# Nanobody design against a Micrococcales polyketide cyclase

Polyketide cyclase target: MAATIWATRRSCRATGAAAPEVVWERYSTPTRWTQWAPHLTGVQASTPVIRAGTTGTVTALHVVRARFVVAEVDEAARSWSWTVRTGPVRLHLEHTVTGARDGGTSTGLSVEGPGLVVAAYLPIAARALQRLVTP

Starting nanobody, numbered sequentially: QVQLVESGGGLVQSGDSLRLSCTASGRSVKFIFMGWYRQAPGKRRELVADIMGVIFKYYADSVKGRFTISRDNTKDTVYLQMNSLKPEDTAVYYCNAEAFVKRKEYWGKGTQVTVSS

Modelled complex:
């Protein structure tokens, strides 16, 4: 039996003109998260650049606090994953960064967790990804 | 292959304490969560407490202040100190762990805790 009974996995993607190196830096530097993810109003992390095992706290909309642990970081593939927890709720997130034509970036996000939480989160995340890939 | 082995269950009286332990054996795997669920007869399995990473602890409201979870990362062992036990704490307690990679989940076979009045 999986701990994710009734879990849903959904994905979204954004493409924009920011270079892949820039998008990767924005992902991998937690203090930068509030700059492209406007729903995040605070971030604290145990390391300045993410790596497997990095822990921290994010605050959404000044009210919701969640703990996180970074699971994997693949610098060569420019992919990473993390788990975010608030109360009993767990979300697992996987991010990818790939080049797009003309020097831009396509970034993907896959989110797994309770269906209602994933459904509420994904539109917010999709808007943040559009900002992430903007120069 | 990874196996979770629980110990420390038993029959005690209301107000007593018990300490459960769970050790992961087999291939070395890093766990993002280690913790405890319980299932009483006729009820659904519920999360009692867990640790995310090495420092973030969570407790169900029904056990806050009475139970303490801790983790020894050098031995891949998680403990549940259960103080001020009540008859409603009677259940099979299952160790649970979730790996960093691919979110693989592992369950122990469970250990019975019975609290008499």
């Amino acid at each position: 039996m999986a701990a994710t009974i009734w879990a849903t996995r959904r994905s979204c993607r954004a493409t924009g003109a920011a270079a892949p190196e820039v998008v990767w830096e924005r992902y991998s530097t937690p203090t930068r998260w509030t700059q492209w993810a406007p729903h995040l109003t605070g971030v604290q992390a145990s390391t300045p650049v993410i790596r497997a095992g990095t822990t921290g706290t994010v605050t959404a909309l000044h009210v919701v606090r969640a703990r996180f642990v970074v699971a994997e970081v693949d610098e060569a593939a420019r992919s990473w994953s993390w788990t975010v927890r608030t109360g009993p709720v767990r979300l697992h997130l996987e991010h990818t960064v790939t080049g797009a034509r003309d020097g831009g970036t396509s970034t993907g996000l896959s989110v797994e967790g309770p269906g209602l939480v994933v459904a509420a989160y994904l539109p917010i995340a999709a808007r943040a990804l559009q900002r992430l890939v903007t120069p | 292959q990874v196996q979770l082995v629980e110990s420390g269950g038993g029959l005690v009286q209301s107000g007593d304490s018990l300490r459960l332990s769970c050790t992961a054996s087999g291939r070395s795997v890093k766990f993002i969560f280690m913790g405890w669920y319980r299932q009483a007869p006729g009820k659904r399995r519920e999360l009692v407490a867990d640790i995310m990473g090495v420092i973030f602890k969570y407790y169900a409201d029904s056990v806050k202040g009475r139970f303490t979870i801790s983790r020894d990362n050098t031995k891949d062992t998680v403990y549940l100190q259960m103080n001020s036990l009540k008859p409603e704490d009677t259940a099979v307690y299952y160790c649970n762990a979730e790996a960093f990679v691919k979110r693989k989940e592992y369950w122990g076979k469970g250990t019975q805790v019975t609290v008499s009045s």

All structures and binding outcomes here are computed, not measured.

## 1. R103N

What happens when the binder's CDR3 Arg103 becomes asparagine?

Prediction: The modelled interface deteriorates sharply, and the candidate cannot be placed reliably. Arg103 lies against target His92 and forms a salt bridge with target Glu112. Short, neutral asparagine cannot keep that bridge, which probably matters more than relieving repulsion from target Arg9.

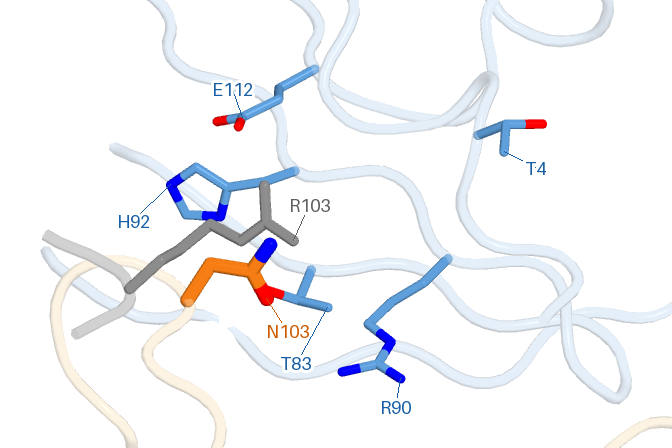
R103N near target His92 and Glu112, with the old side chain gray, the new one orange and target residues blue. In every panel, a dashed line is a polar contact in that particular model; only those that persist from model to model count as bonds in the text.

## 2. I32M + F33L + F56Y

How does this combination across CDR1 and CDR2 fare?

Prediction: The modelled interface deteriorates badly, leaving no trustworthy pose. In the incumbent, Ile32 meets target Val69 and Thr83, Phe33 meets target Thr83 and Arg90, and Phe56 covers target Thr55, Gly56 and Arg67. Losing the ring at 33 may hurt, but no mutation is isolated.

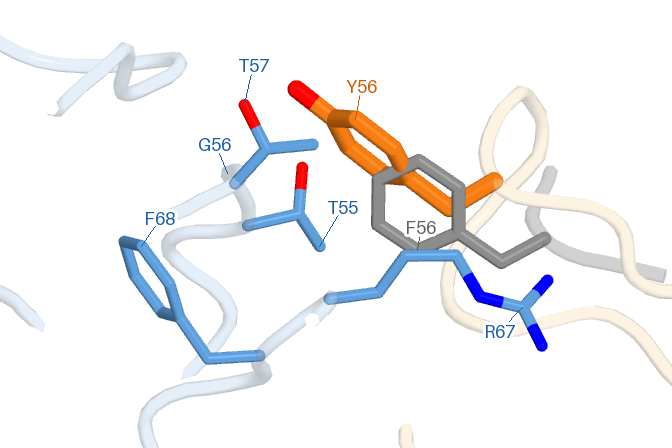
F56Y beside target Thr55, Gly56 and Arg67.

## 3. I32G + F100Y

What follows from removing a CDR1 side chain and adding a CDR3 hydroxyl?

Prediction: The modelled interface improves, and this candidate becomes the incumbent. Gly32 only grazes target Val69, while Tyr100 gives up target Val70 and reaches Ala52 and Gly53. Binder Phe33 shifts from target Thr83 and Arg90 to Arg67, Val69 and Arg85, perhaps using space that glycine frees. The pair succeeds despite binder Asp50 losing its bridge to target Arg90.

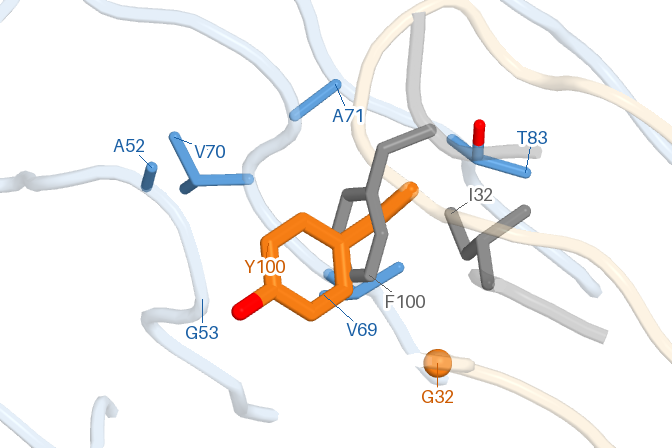
F100Y and I32G with target Ala52, Gly53, Val69 and Thr83.

## 4. G32D + D50N + Y100F + E105D

What do these mutations across all the CDRs do?

Prediction: A large deterioration leaves the modelled interface without a dependable pose. Neutral Asn50 cannot preserve Asp50's salt bridges to target Arg67 and Arg85, and Asp32 adds bulk and charge near hydrophobic target Val69. Either could be responsible, though the other mutations may contribute.

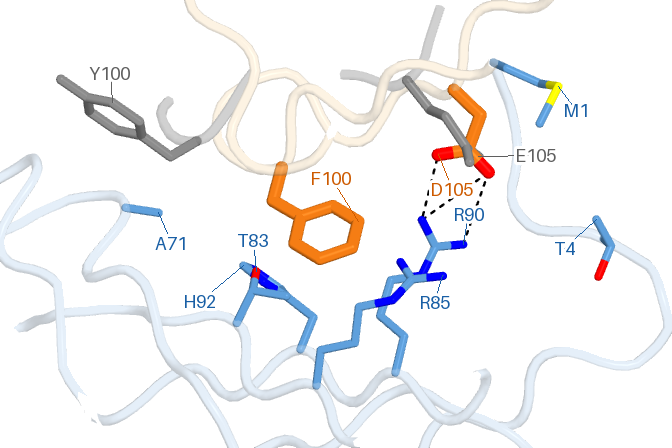
Y100F and E105D with target Ala71, Thr83 and Arg90.

## 5. V29F + K57P + E105D

How does the incumbent respond to a CDR1 ring, a CDR2 proline and a shorter CDR3 acid?

Prediction: The modelled interface improves, so all three carry forward. Asp105 keeps the salt bridge to target Arg90, position 57 still just brushes target Arg67, and position 29 makes no lasting contact. These contacts do not explain the gain.

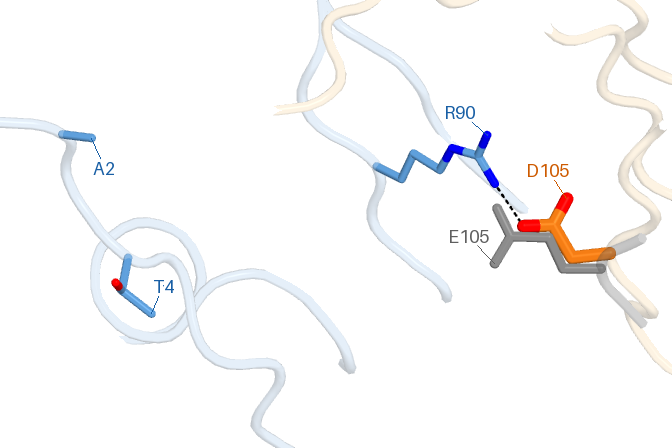
E105D near target Arg90.

## 6. Y100F + R103G

What if CDR3 loses a hydroxyl and an arginine side chain?

Prediction: The modelled interface deteriorates. Phe100 retains most of tyrosine's contacts, but Gly103 loses target His92 and Glu112. A new bridge from binder Glu98 to target Arg90 does not compensate. Given candidate 1, arginine's removal is the likelier cause.

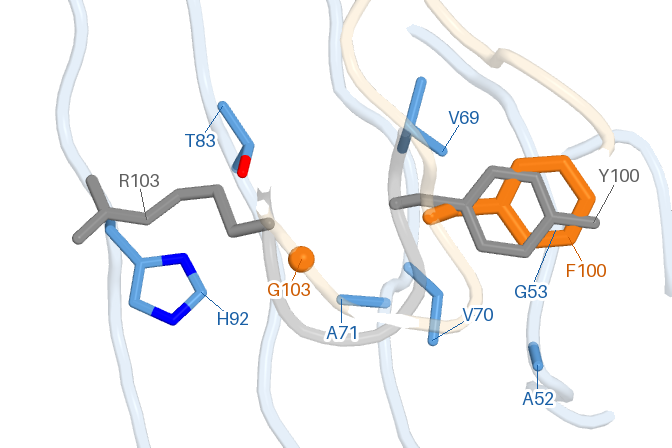
Y100F and R103G with target Ala52, Gly53, Val69 and His92.

## 7. D50Y + M52T

How do tyrosine and threonine fare at these CDR2 positions?

Prediction: The modelled interface deteriorates greatly. Tyr50 rests against target Arg67 and Arg85 and hydrogen-bonds to the target Gly87 backbone, but Asp50's salt bridges are gone. Thr52 keeps only target Thr55 and Arg67, and binder Tyr37 and Asn96 lose their hydrogen bonds to target Arg90. Removing an acid from this basic patch plausibly costs most.

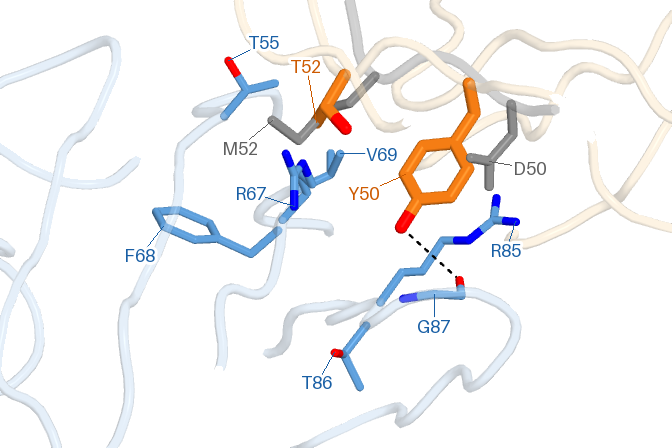
M52T and D50Y with target Thr55, Arg67, Arg85 and Gly87.

## 8. M52I + F56L + K102D + R103G

What comes of pairing aliphatic CDR2 mutations with a less positive CDR3?

Prediction: The modelled interface deteriorates severely, with no credible placement. The candidate again discards Arg103's bridge to target Glu112, and Asp102 puts an acid where the incumbent has a backbone hydrogen bond to acidic target Glu72. The CDR2 mutations cannot be judged separately here.

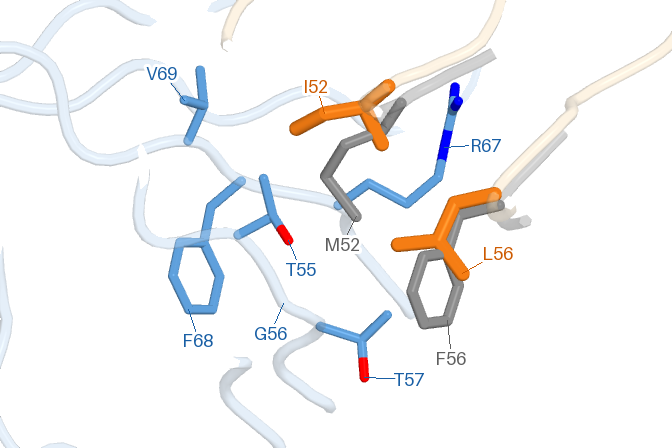
M52I and F56L along target Thr55 to Thr57 and Arg67 to Val69.

## 9. M52V

What does valine alone do at CDR2 position 52?

Prediction: It improves the modelled interface and joins the incumbent. Val52 keeps target Thr55 and Arg67 but releases Gly56, Phe68 and Val69. Binder Phe33 now reaches target Phe68, binder Phe56 reaches target Gly56, and binder Asp50 gains a backbone hydrogen bond with target Arg67, although binder Lys102 loses its own. The smaller side chain seems to let its neighbours settle closer. Similarly sized threonine was tested only alongside D50Y.

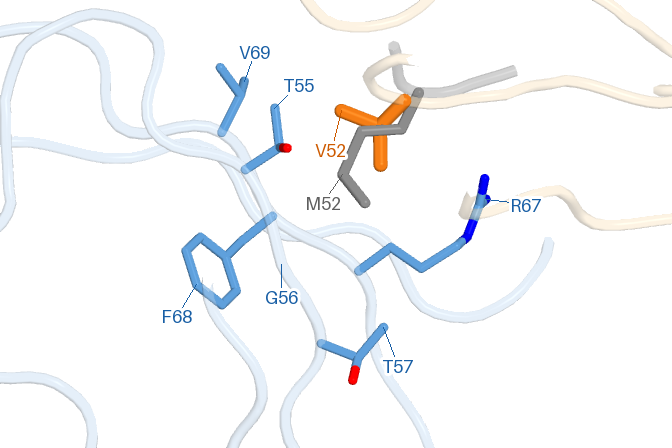
M52V near target Thr55, Arg67 and Phe68.

## 10. F33G + D50W + V52I

What results from moving aromatic bulk from CDR1 to CDR2 and enlarging position 52?

Prediction: The modelled interface deteriorates drastically, and its pose is uncertain. Gly33 removes the ring spanning target Arg67, Phe68, Val69 and Arg85, while Trp50 removes the acid pairing with those arginines. Both losses look costly, and they obscure the effect of Ile52.

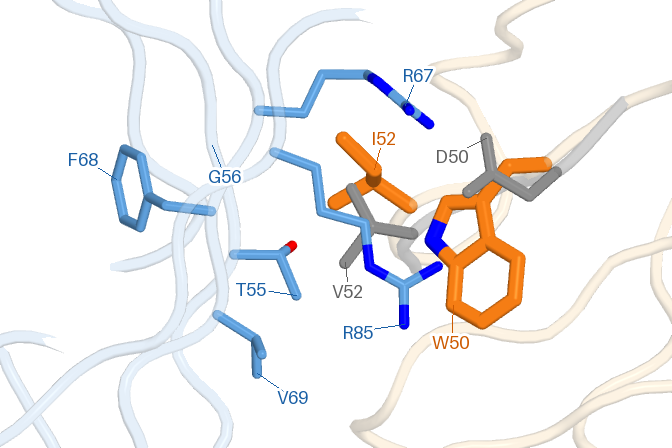
V52I and D50W, laid onto the earlier design's pose, near target Thr55, Arg67 and Arg85.

## 11. S28T + V101R

What do a CDR1 threonine and another CDR3 arginine contribute?

Prediction: The modelled interface holds about level, so the incumbent stays. Arg101 forms a salt bridge with target Glu72, which valine only skims, and position 28 makes no persistent contact. A bridge can bring little net gain, perhaps because the charges must shed water to pair.

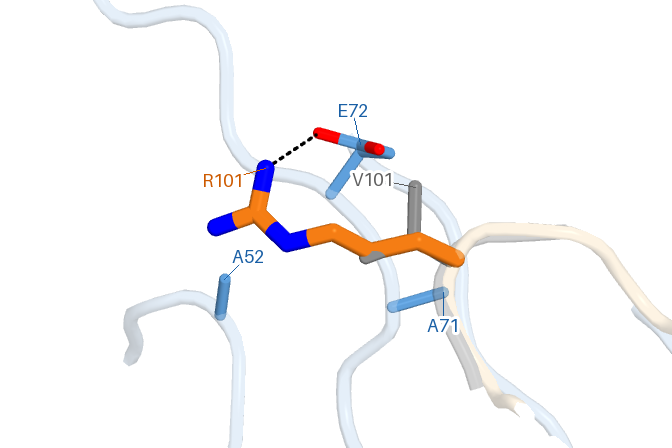
V101R beside target Ala71 and Glu72.

## 12. I55D + F56L + V101R + K102T

How does Arg101 fare with these CDR2 and CDR3 partners?

Prediction: The modelled interface improves, and the whole set is kept. Leu56 trades target Gln44 for Thr55 while retaining Gly56, Thr57 and the backbone hydrogen bond to Arg67. Arg101 both lies against and bridges target Glu72, and binder Glu98 gains a bridge to target Arg90. Positions 55 and 102 make no stable contact. Candidate 11 suggests that Arg101 alone is insufficient.

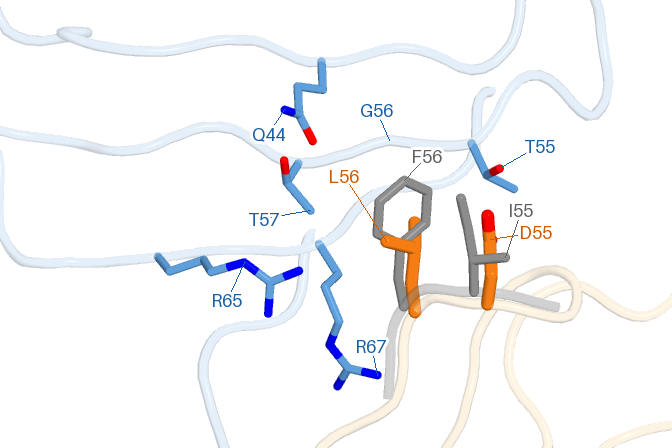
F56L and I55D near target Gln44, Thr55, Thr57 and Arg67.

## 13. I51Q + E98Y + Y100T + R103Y

What if these CDR2 and CDR3 positions all take neutral, polar side chains?

Prediction: The modelled interface deteriorates steeply. Tyr98 sits against target Thr83 and Arg90 but forfeits the salt bridges to Arg85 and Arg90. Tyr103 exchanges the target Glu112 bridge for a hydrogen bond to Glu94. Thr100 leaves target Ala52, Gly53 and Val69 for Thr83, while Gln51 changes little. The new contacts apparently cannot replace the charge pairs.

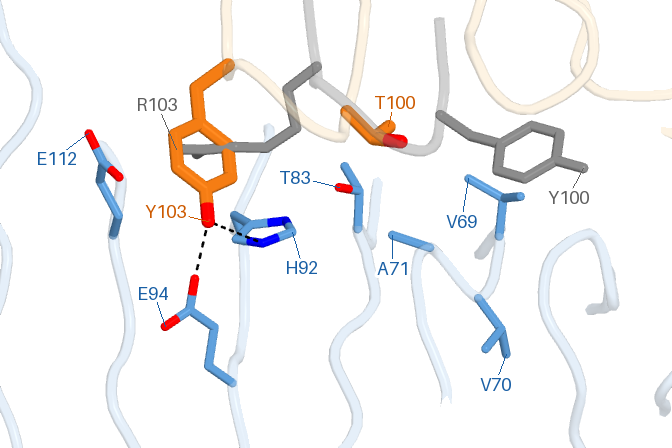
Y100T and R103Y with target Val69, Thr83, His92, Glu94 and Glu112.

## 14. P57S + N96A

What is the effect of serine in CDR2 and alanine at the base of CDR3?

Prediction: The modelled interface is essentially unchanged, and the incumbent remains. Ser57, like proline, grazes target Arg67, though binder Tyr58 loses contact with it. Ala96 drops a hydrogen bond to target Arg90, which seems dispensable, perhaps because binder Glu98 and Asp105 also engage that arginine.

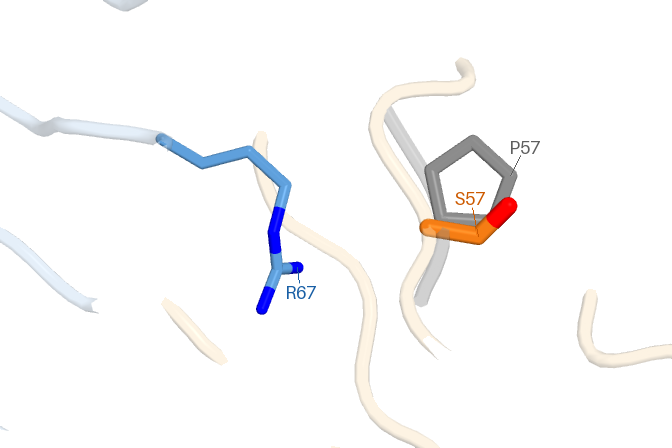
P57S near target Arg67.

## 15. Y100I

What happens when isoleucine replaces this CDR3 ring?

Prediction: The modelled interface stays much the same, so Tyr100 is retained. Ile100 keeps target Val69 and swaps Ala52 and Gly53 for Ala71, while binder Phe33, Val52 and Arg103 add contacts. This largely nonpolar patch appears to accept aliphatic as well as aromatic side chains.

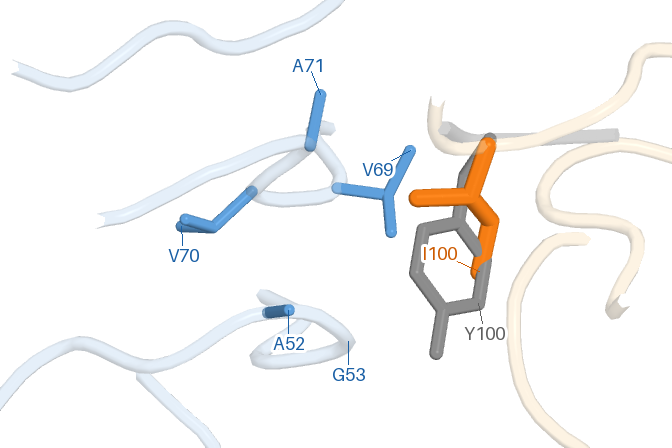
Y100I with target Ala52, Gly53, Val69 and Ala71.

## The final design

Candidate 12 is the best overall, with a confidently modelled interface far better than the starting one. It carries V29F + I32G + M52V + I55D + F56L + K57P + F100Y + V101R + K102T + E105D.

Final sequence: QVQLVESGGGLVQSGDSLRLSCTASGRSFKFGFMGWYRQAPGKRRELVADIVGVDLPYYADSVKGRFTISRDNTKDTVYLQMNSLKPEDTAVYYCNAEAYRTRKDYWGKGTQVTVSS

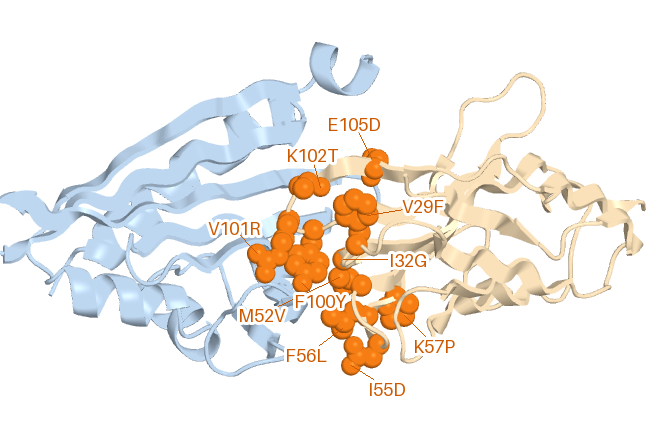
The final complex, with the target pale blue, the binder pale orange and side chains that differ from the start as orange spheres.

## What the target wants

The predictions favor matched charges: acids at binder positions 50, 98 and 105 facing target Arg67, Arg85 and Arg90, and Arg103 facing target Glu112. Arg101 complements target Glu72 but shows no clear benefit of its own.

They also favor close nonpolar packing: Phe33 over target Arg67 to Val69, compact Val52 and Leu56 near target Thr55, and tyrosine or isoleucine at 100 against target Val69. Gly32 may give Phe33 room, while positions 57 and 96 appear tolerant.

Avoid replacing Arg103, Asp50 or Phe33. Every candidate that does so has a poorer modelled interface, although only Arg103 is tested alone.